# Tuning a minibinder against 7,8-dihydroneopterin aldolase

Target, a bacterial 7,8-dihydroneopterin aldolase: MDKIFIRELALRCIIGIYPEERREKQDIVINVEMHVDLRKAGRSDDLNDTVDYKSIKKAILKLVENSGFQLIESLAEKIADIALANEKVQQVVVTIDKPGALRFAKASAVEITRKRS

Starting binder, 92 residues: ESLEEELIREVDSLLRMVRRYAREKGMSELDKEALDVLSKYKEYVKKGMKEEFPELEREAERIIKKVKESDFDDYLKGRLWFTLRYLATHNF

Folding the sequences together gives this model.
């Protein structure tokens, strides 16, 4: 299935359970991979036939910047919900990385896959 | 603190770190480019980030690639990468 990517959203939010994590925002990087059939939009050149990924990006930023989840899995779940709220999105893969003390070296955190039921 | 004030503070911190690095090691072309891009981002943020600035985004992505291969220490590399991506993430 065709895919739309929102790549490398660099954001800061409160996330985690430890006292220092509750006091200070942490850097996170989010990737969103949406599985969408793009053939109709590609043939029609009609914006109504595709996914407005800029609107989805906006909703993700608003969610994350106002969040304070304890579990990174919970944040990933809410981001997946935002993408799947668009009826054209059949499946979403959400990746959230928490960079470690060495900012250039990424630490894996979570990747989830959710399908439209 | 507002998002704009936070961003300005972060960019100023990076400007100071790159200038310090240049004083200790000598001013490189990458240092000049990084300072220029960071200064442009600071001015963009001061204007309220209301306009798309695709040339600045392309310049930032080019600098990120050069920073990765540079002799900057890992902390400075990470701070530059994240801050430039953070600013780009908020540029709709």
């Amino acid at each position: 299935m065709d895919k739309i990517f929102i790549r490398e959203l660099a954001l800061r939010c409160i996330i985690g359970i430890y006292p220092e994590e509750r006091r200070e925002k942490q850097d996170i990087v989010i990737n969103v991979e949406m599985h969408v059939d793009l053939r109709k939009a590609g043939r029609s050149d009609d914006l109504n036939d595709t996914v407005d990924y800029k609107s989805i990006k906006k909703a993700i930023l608003k969610l994350v910047e106002n969040s304070g989840f304890q579990l990174i899995e919970s944040l990933a779940e809410k981001i997946a919900d935002i993408a799947l709220a668009n009826e054209k999105v059949q499946q979403v893969v959400v990746t959230i990385d928490k960079p470690g003390a060495l900012r250039f070296a990424k630490a894996s955190a979570v990747e989830i896959t959710r399908k439209r039921s | 603190e507002s998002l704009e004030e936070e961003l300005i503070r972060e960019v100023d911190s990076l400007l100071r770190m790159v200038r310090r690095y240049a004083r200790e090691k000598g001013m490189s072309e990458l240092d000049k480019e990084a300072l220029d891009v960071l200064s442009k981002y600071k001015e963009y943020v001061k204007k309220g980030m209301k306009e798309e600035f695709p040339e600045l985004e392309r310049e930032a992505e080019r600098i990120i690639k050069k920073v990765k291969e540079s002799d900057f220490d890992d902390y400075l590399k990470g701070r530059l990468w994240f801050t430039l991506r953070y600013l780009a993430t908020h540029n709709f």

The site on the target spans strand residues Leu9 to Arg12 and Asp27 to Val29, loop residues Arg7 and Glu8, and helical residues Lys57, Leu61, Glu65, Pro99, Gly100 and Leu102. The binder meets it through helices 1 and 4 and its terminal loop. Every structure and binding effect here is computed, not measured.

Each round changes the parent, the best design so far. Changed residues always belong to the binder, and the residues they touch to the target.

## Round 1

Problem: Valine goes in place of Glu6, arginine in place of Lys68 and leucine in place of Asp74. Glu6, in helix 1, forms salt bridges with the target's Arg12 and Lys25; Lys68 has no steady partner; Asp74 grazes Leu102 and Phe104. Is this likely to hurt the interaction?

Solution: Yes, it likely hurts badly, and no reliable pose emerges. Lost charge pairing may contribute, but the changes cannot be separated.

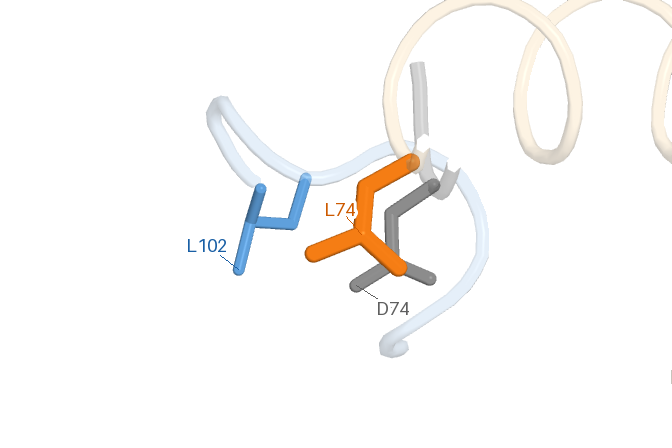
Leucine in place of Asp74 near Leu102, overlaid on the parent's pose, with the old side chain gray, the new one orange and target residues blue. Here and below, any dashes link polar atoms that lie close in one sampled model; a bond that most other predictions lack is treated as absent in the text.

## Round 2

Problem: Try threonine in place of Phe82, glutamine in place of Tyr86 and histidine in place of Phe92. The first two, in helix 4, cover the target's Ala10 to Arg12, with Phe82 also reaching Asp27 and Val29. Phe92 rests against Lys57, Lys58 and Leu61. Is an improvement predicted?

Solution: No, a long step backward, without a dependable pose. Smaller, more polar side chains probably cover the strands poorly.

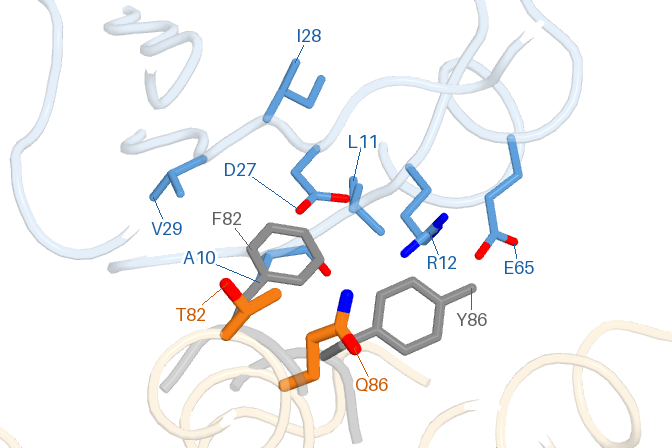
Threonine at 82 and glutamine at 86, overlaid on the parent's pose near Ala10 to Arg12 and Asp27 to Val29.

## Round 3

Problem: Evaluate arginine in place of Lys68, which lacks a steady partner in helix 3, and asparagine in place of Phe92, which lies against the target's Lys57, Lys58 and Leu61.

Solution: Predicted affinity increases, and this becomes the parent. Arg68 makes no lasting contact and Asn92 only brushes Lys57, but the binder's Arg79 gains a salt bridge with the target's Asp27. That bridge may explain the gain, and the terminal ring appears dispensable.

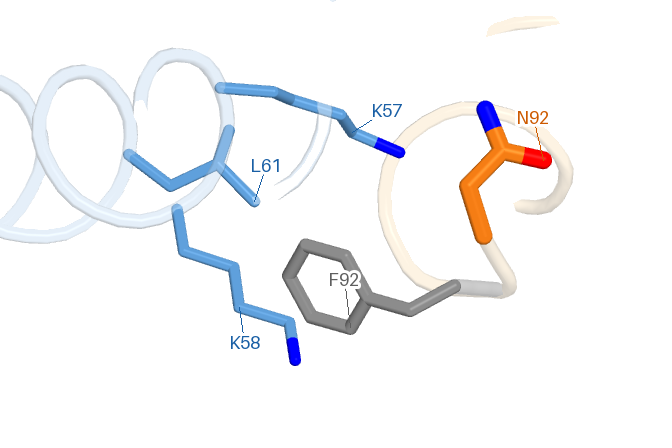
Asparagine in place of Phe92, near Lys57, Lys58 and Leu61.

## Round 4

Problem: Arg85, in helix 4, hydrogen-bonds to the backbone of the target's Glu8 and pairs with its charge. Categorise isoleucine in place of Arg85: affinity-enhancing, affinity-reducing or neutral?

Solution: Strongly affinity-reducing in the prediction, with no trustworthy pose. Isoleucine offers neither a charge nor a side-chain hydrogen bond, which likely leaves Glu8 without a partner.

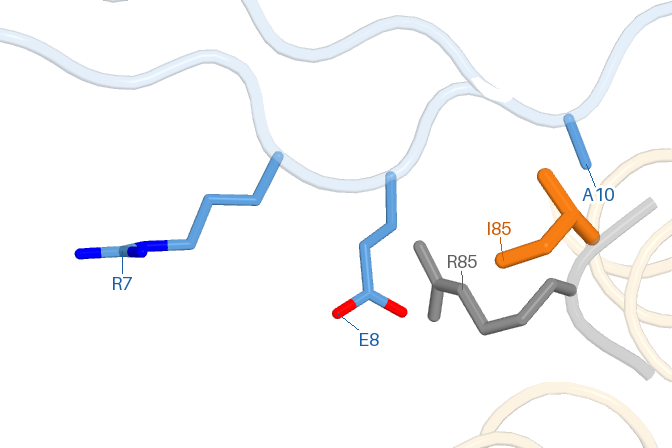
Isoleucine in place of Arg85, near Arg7, Glu8 and Ala10.

## Round 5

Problem: Helix 4 takes isoleucine in place of Tyr75, tryptophan in place of Lys77, lysine in place of Phe82 and glutamine in place of Tyr86. Tyr75 grazes the target's Ala101, Lys77 has no steady partner, and the other two cover the strands. Does this sacrifice binding strength?

Solution: Yes, much predicted strength is sacrificed, and the pose is uncertain. As in round 2, losing the rings at 82 and 86 is a plausible cause.

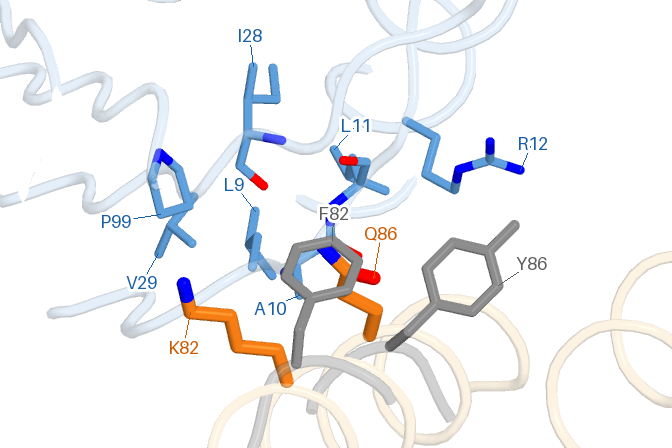
Lysine at 82 and glutamine at 86, overlaid on the parent's pose near Leu9 to Arg12 and Val29.

## Round 6

Problem: Consider glutamate in place of Leu3, arginine in place of Glu6, isoleucine in place of Val11 and isoleucine in place of Glu52. Only Glu6 has a steady contact, a salt bridge with the target's Arg12. Is the interaction likely to suffer?

Solution: No, this should actually help, and all four changes carry forward. Glu3 takes over the salt bridge, Arg6 lies against Arg12, and neither isoleucine engages the target. Arginines can stack despite their like charges, and a nearby acid may ease the repulsion.

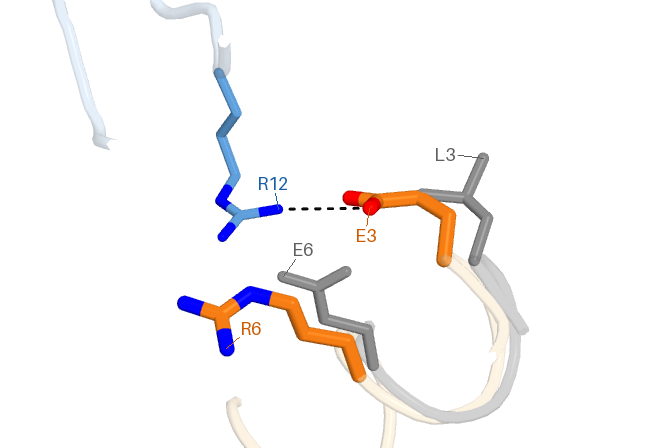
Arginine at 6 and glutamate at 3 beside Arg12, with the old binder overlaid on the new pose.

## Round 7

Problem: Take asparagine in place of Arg68, lysine in place of Arg85 and arginine in place of Tyr86. Arg68 has no steady partner, Arg85 bonds to the target's Glu8 backbone, and Tyr86 covers Ala10 to Arg12. Is this predicted to improve on the parent?

Solution: No, it falls far behind, with no credible pose. Lysine may not reproduce arginine's hydrogen bonding, and Arg86 could bring an unwelcome charge near Arg12.

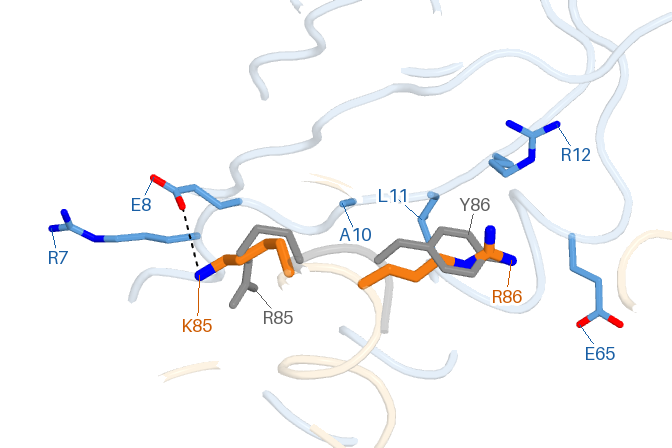
Arginine at 86 and lysine at 85, near Glu8 and Ala10 to Arg12.

## Round 8

Problem: Arg6 lies against the target's Arg12, like charge beside like charge. Evaluate glutamate in place of Arg6, restoring the starting residue.

Solution: Predicted affinity decreases. Glu6 hardly reaches Arg12, and the binder's Glu3 loses its bridge to that residue. In this parent, arginine's packing seems worth more than a nominally complementary charge.

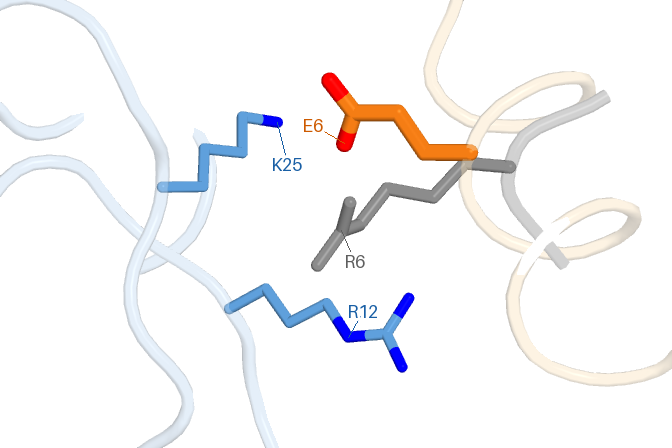
Glutamate in place of Arg6, near Arg12 and Lys25.

## Round 9

Problem: Categorise aspartate in place of Glu10, lysine in place of Arg68 and leucine in place of Ala88. None of the old residues now holds a steady target contact.

Solution: Affinity-enhancing, by prediction, so this is the new parent. Leu88, in helix 4, just brushes the target's Lys57, while Asp10 and Lys68 find no lasting partner. The contacts do not explain the gain.

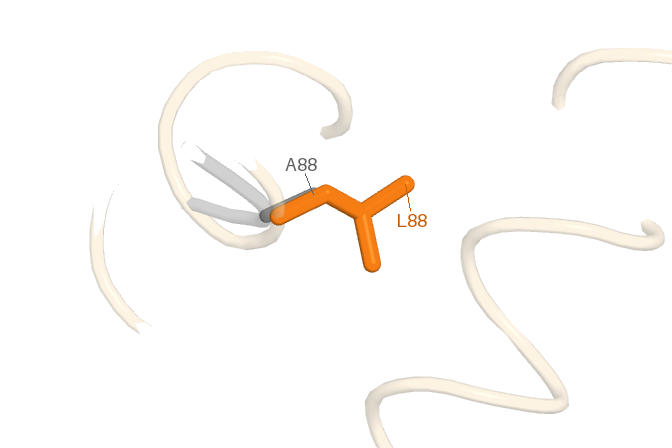
Leucine in place of Ala88, with no target residue close enough to be drawn.

## Round 10

Problem: Arg85 hydrogen-bonds to the target's Glu8 backbone. Does serine in place of Arg85 sacrifice binding strength?

Solution: Yes, predicted strength falls. Ser85 makes only glancing contact with Ala10. Although serine can donate a hydrogen bond, it is probably too short to reach Glu8.

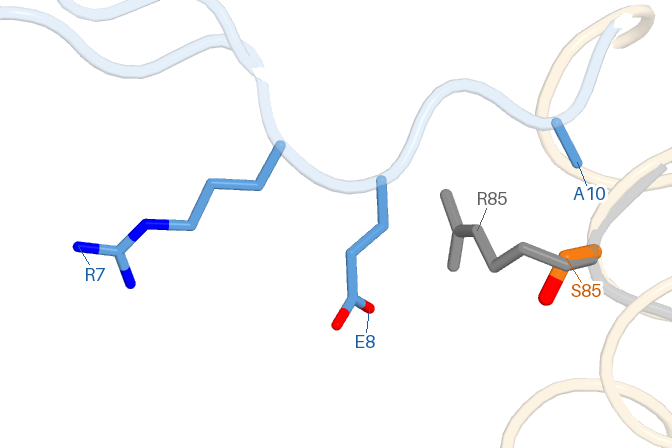
Serine in place of Arg85, near Arg7, Glu8 and Ala10.

## Round 11

Problem: Serine in place of Arg85 now comes with glycine in place of Glu51 and tyrosine in place of Phe72, both loop residues without steady target contacts. Is this likely to hurt?

Solution: Yes, it likely does. The loops still do not engage, and Ser85 only skims the target's Ala10. Apparently nothing replaces the bond to Glu8.

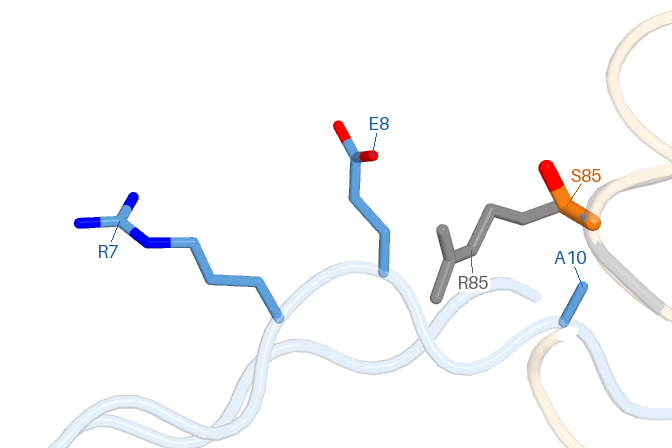
Serine in place of Arg85, with Arg7, Glu8 and Ala10 drawn.

## Round 12

Problem: Combine alanine in place of Glu43, in helix 2, with tyrosine in place of Phe72 and serine in place of Arg85. Only Arg85 has a steady partner, the target's Glu8. Is an improvement predicted?

Solution: No, a step backward. Ala43 and Tyr72 remain unengaged, and Ser85 again skims Ala10. The binder's Arg6 gains a hydrogen bond to the target's Lys25 backbone, and Asp10 a salt bridge with Arg12, but these seem not to offset losing Arg85.

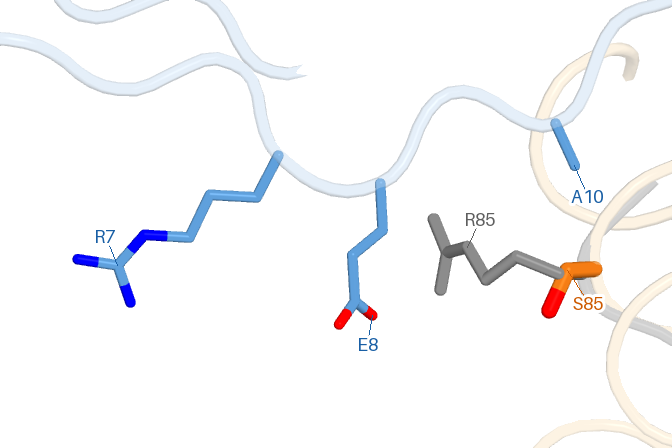
Position 85, arginine to serine, beside Arg7, Glu8 and Ala10.

## Round 13

Problem: Gly78, in helix 4, makes only faint contact with the target's Arg103. Evaluate tyrosine in place of Gly78.

Solution: Predicted affinity increases, and tyrosine joins the parent. Tyr78 packs against the target's Pro99 and hydrogen-bonds to Asp27, although the binder's Glu3 loses its bridge to Arg12. The ring likely fills space that glycine leaves empty, with its hydroxyl suiting the neighbouring acid.

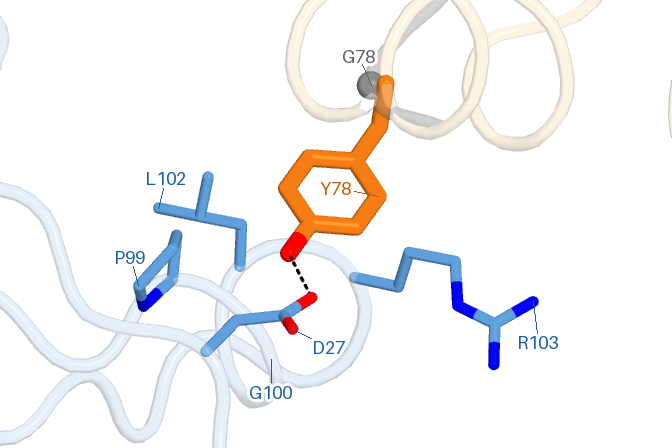
Tyrosine in place of Gly78, near Asp27, Pro99 and Arg103.

## Round 14

Problem: Categorise phenylalanine in place of Tyr78, leucine in place of Phe82, tryptophan in place of Tyr86 and phenylalanine in place of Asn92. Tyr78 meets the target's Asp27 and Pro99, Phe82 spans both strands, Tyr86 rests on Arg12, and Asn92 makes a backbone hydrogen bond with Lys57.

Solution: Strongly affinity-reducing, as modelled. Phe78 keeps Pro99 but loses the hydrogen bond, Leu82 retains only Asp27, and Trp86 touches the target only lightly. Phe92 packs against Lys58 and Leu61, and Glu3 regains its bridge, yet the thinner coverage of the strands probably outweighs both.

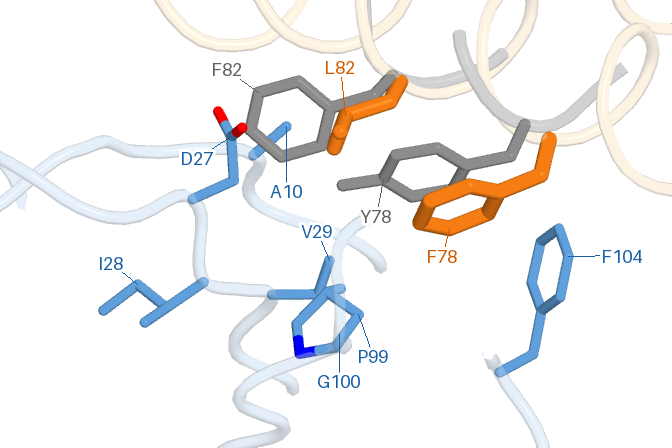
Leucine at 82 and phenylalanine at 78, near Ala10, Asp27, Val29 and Pro99.

## Round 15

Problem: Try arginine in place of Glu3, proline in place of Arg6 and aspartate in place of Arg79. Glu3 grazes the target's Arg12, Arg6 packs against it, and Arg79 pairs with Asp27. Is binding strength sacrificed?

Solution: Yes, the predicted loss is large. New salt bridges do form: Arg3 with the target's Glu65, Asp79 with Arg103, and Asp10 with Arg12. The binder's Arg85 also bonds to the target's Arg7 backbone. But Pro6 has no steady partner and may distort helix 1, and losing the bridge to Asp27 may be costly.

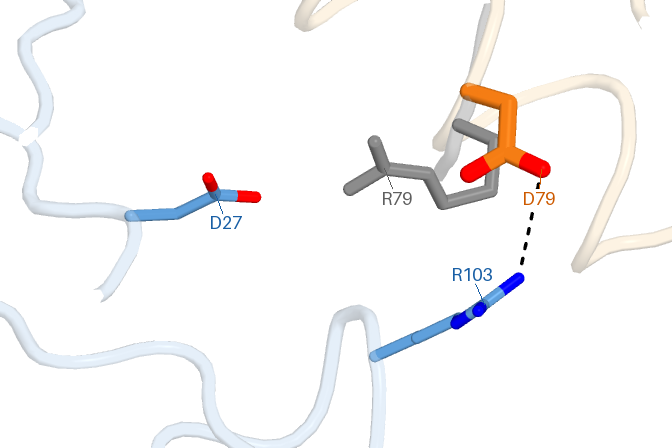
Aspartate in place of Arg79, near Asp27 and Arg103.

## Round 16

Problem: Put histidine in place of Arg6, phenylalanine in place of Tyr78, histidine in place of Phe82 and arginine in place of Leu88. The old residues meet, respectively, the target's Arg12, Asp27 and Pro99, both strands, and (faintly) Lys57. Is this likely to hurt?

Solution: Yes, likely a great deal, and no convincing pose is found. Histidine may be too small and polar for position 82, though any of the changes could contribute.

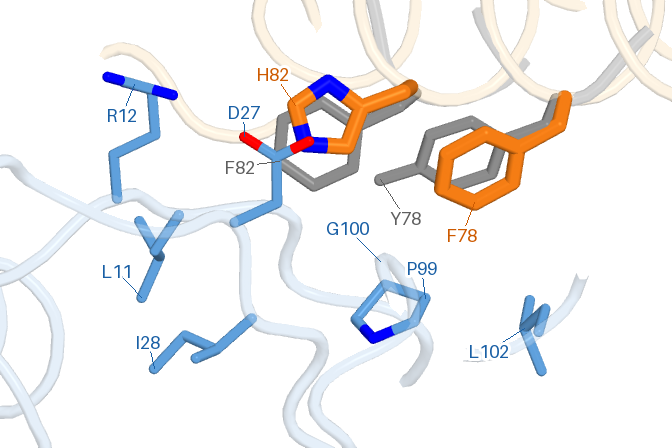
Histidine at 82 and phenylalanine at 78, overlaid on the parent's pose near Leu11, Arg12, Asp27 and Pro99.

## Round 17

Problem: Consider phenylalanine in place of Tyr78, phenylalanine in place of Arg85, histidine in place of Tyr86 and alanine in place of His90. Tyr78, Arg85 and His90 hydrogen-bond to the target's Asp27, Glu8 and Glu65, respectively, and Tyr86 rests on Arg12. Is an improvement predicted?

Solution: No, a large step backward, with the pose unresolved. Stripping hydrogen-bonding groups along helix 4 probably unsettles its fit.

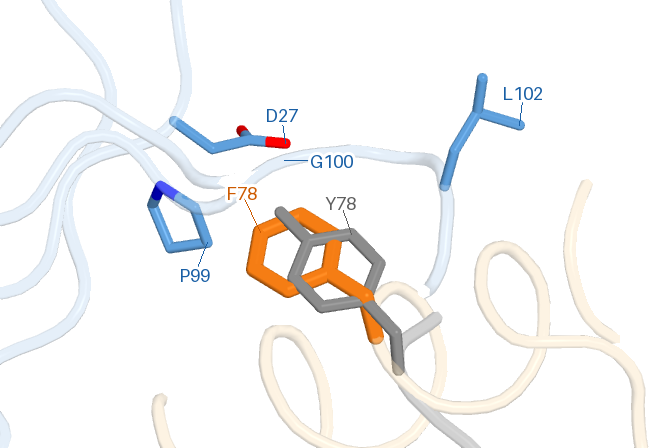
Phenylalanine in place of Tyr78, near Asp27 and Pro99.

## Round 18

Problem: Evaluate leucine in place of Phe82, which spans both target strands, and aspartate in place of Asn92, which makes a backbone hydrogen bond with the target's Lys57.

Solution: Predicted affinity drops sharply. Leu82 packs only against Asp27, Asp92 merely brushes Lys57 and Lys58, and the binder's Tyr78 loses its bond to Asp27. Leucine is hydrophobic but seems to lack the breadth this surface needs.

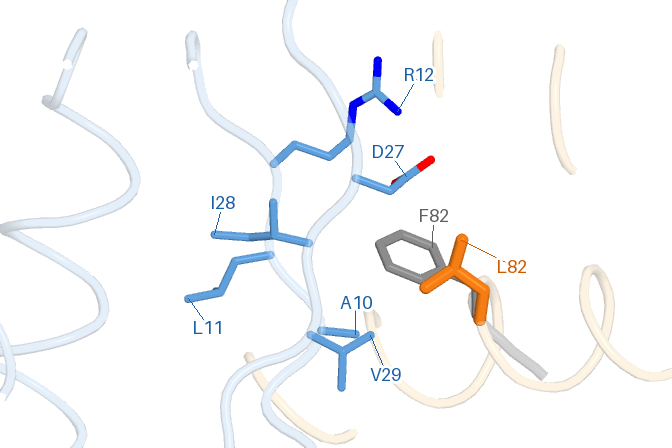
Leucine in place of Phe82, near Ala10 to Arg12 and Asp27 to Val29.

## What this target wants from a binder

The best design comes from round 13 and is predicted to bind far better than the start, in a confidently modelled pose. It carries Glu3, Arg6, Asp10, Ile11, Ile52, Tyr78, Leu88 and Asn92.

Final sequence: ESEEERLIRDIDSLLRMVRRYAREKGMSELDKEALDVLSKYKEYVKKGMKEIFPELEREAERIIKKVKESDFDDYLKYRLWFTLRYLLTHNN

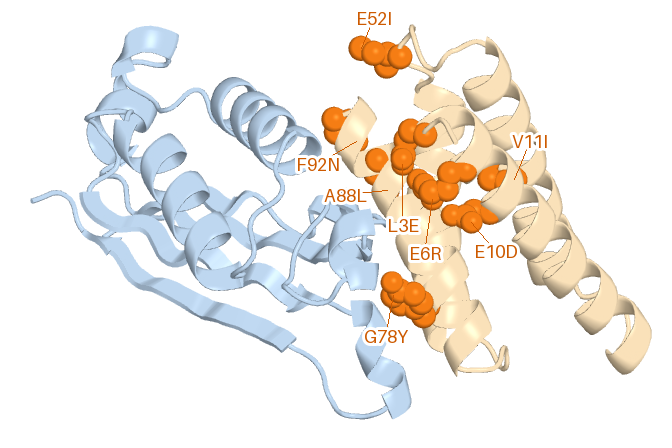
The whole final complex, with the target pale blue, the binder pale orange and side chains that differ from the start as orange spheres.

The predictions favor an interface carried by helix 4. Single changes give the clearest support for tyrosine at 78, reaching the target's Asp27 and Pro99, and arginine at 85, reaching the Glu8 backbone. In helix 1, they favor arginine over glutamate at 6, packed against Arg12.

The predictions also favor broad aromatic rings over the target's strands, phenylalanine at 82 and tyrosine at 86, though neither is changed alone. The favored design has Arg79 paired with the target's Asp27, His90 bonded to Glu65 and a small polar asparagine at the terminus. Trp81 against Glu8 and Val29, and Thr89 bonded to the Ala10 backbone, complete the interface but go untested.

By these predictions, avoid smaller or polar residues at 82, short or hydrophobic ones at 85, and trading established packing for extra salt bridges.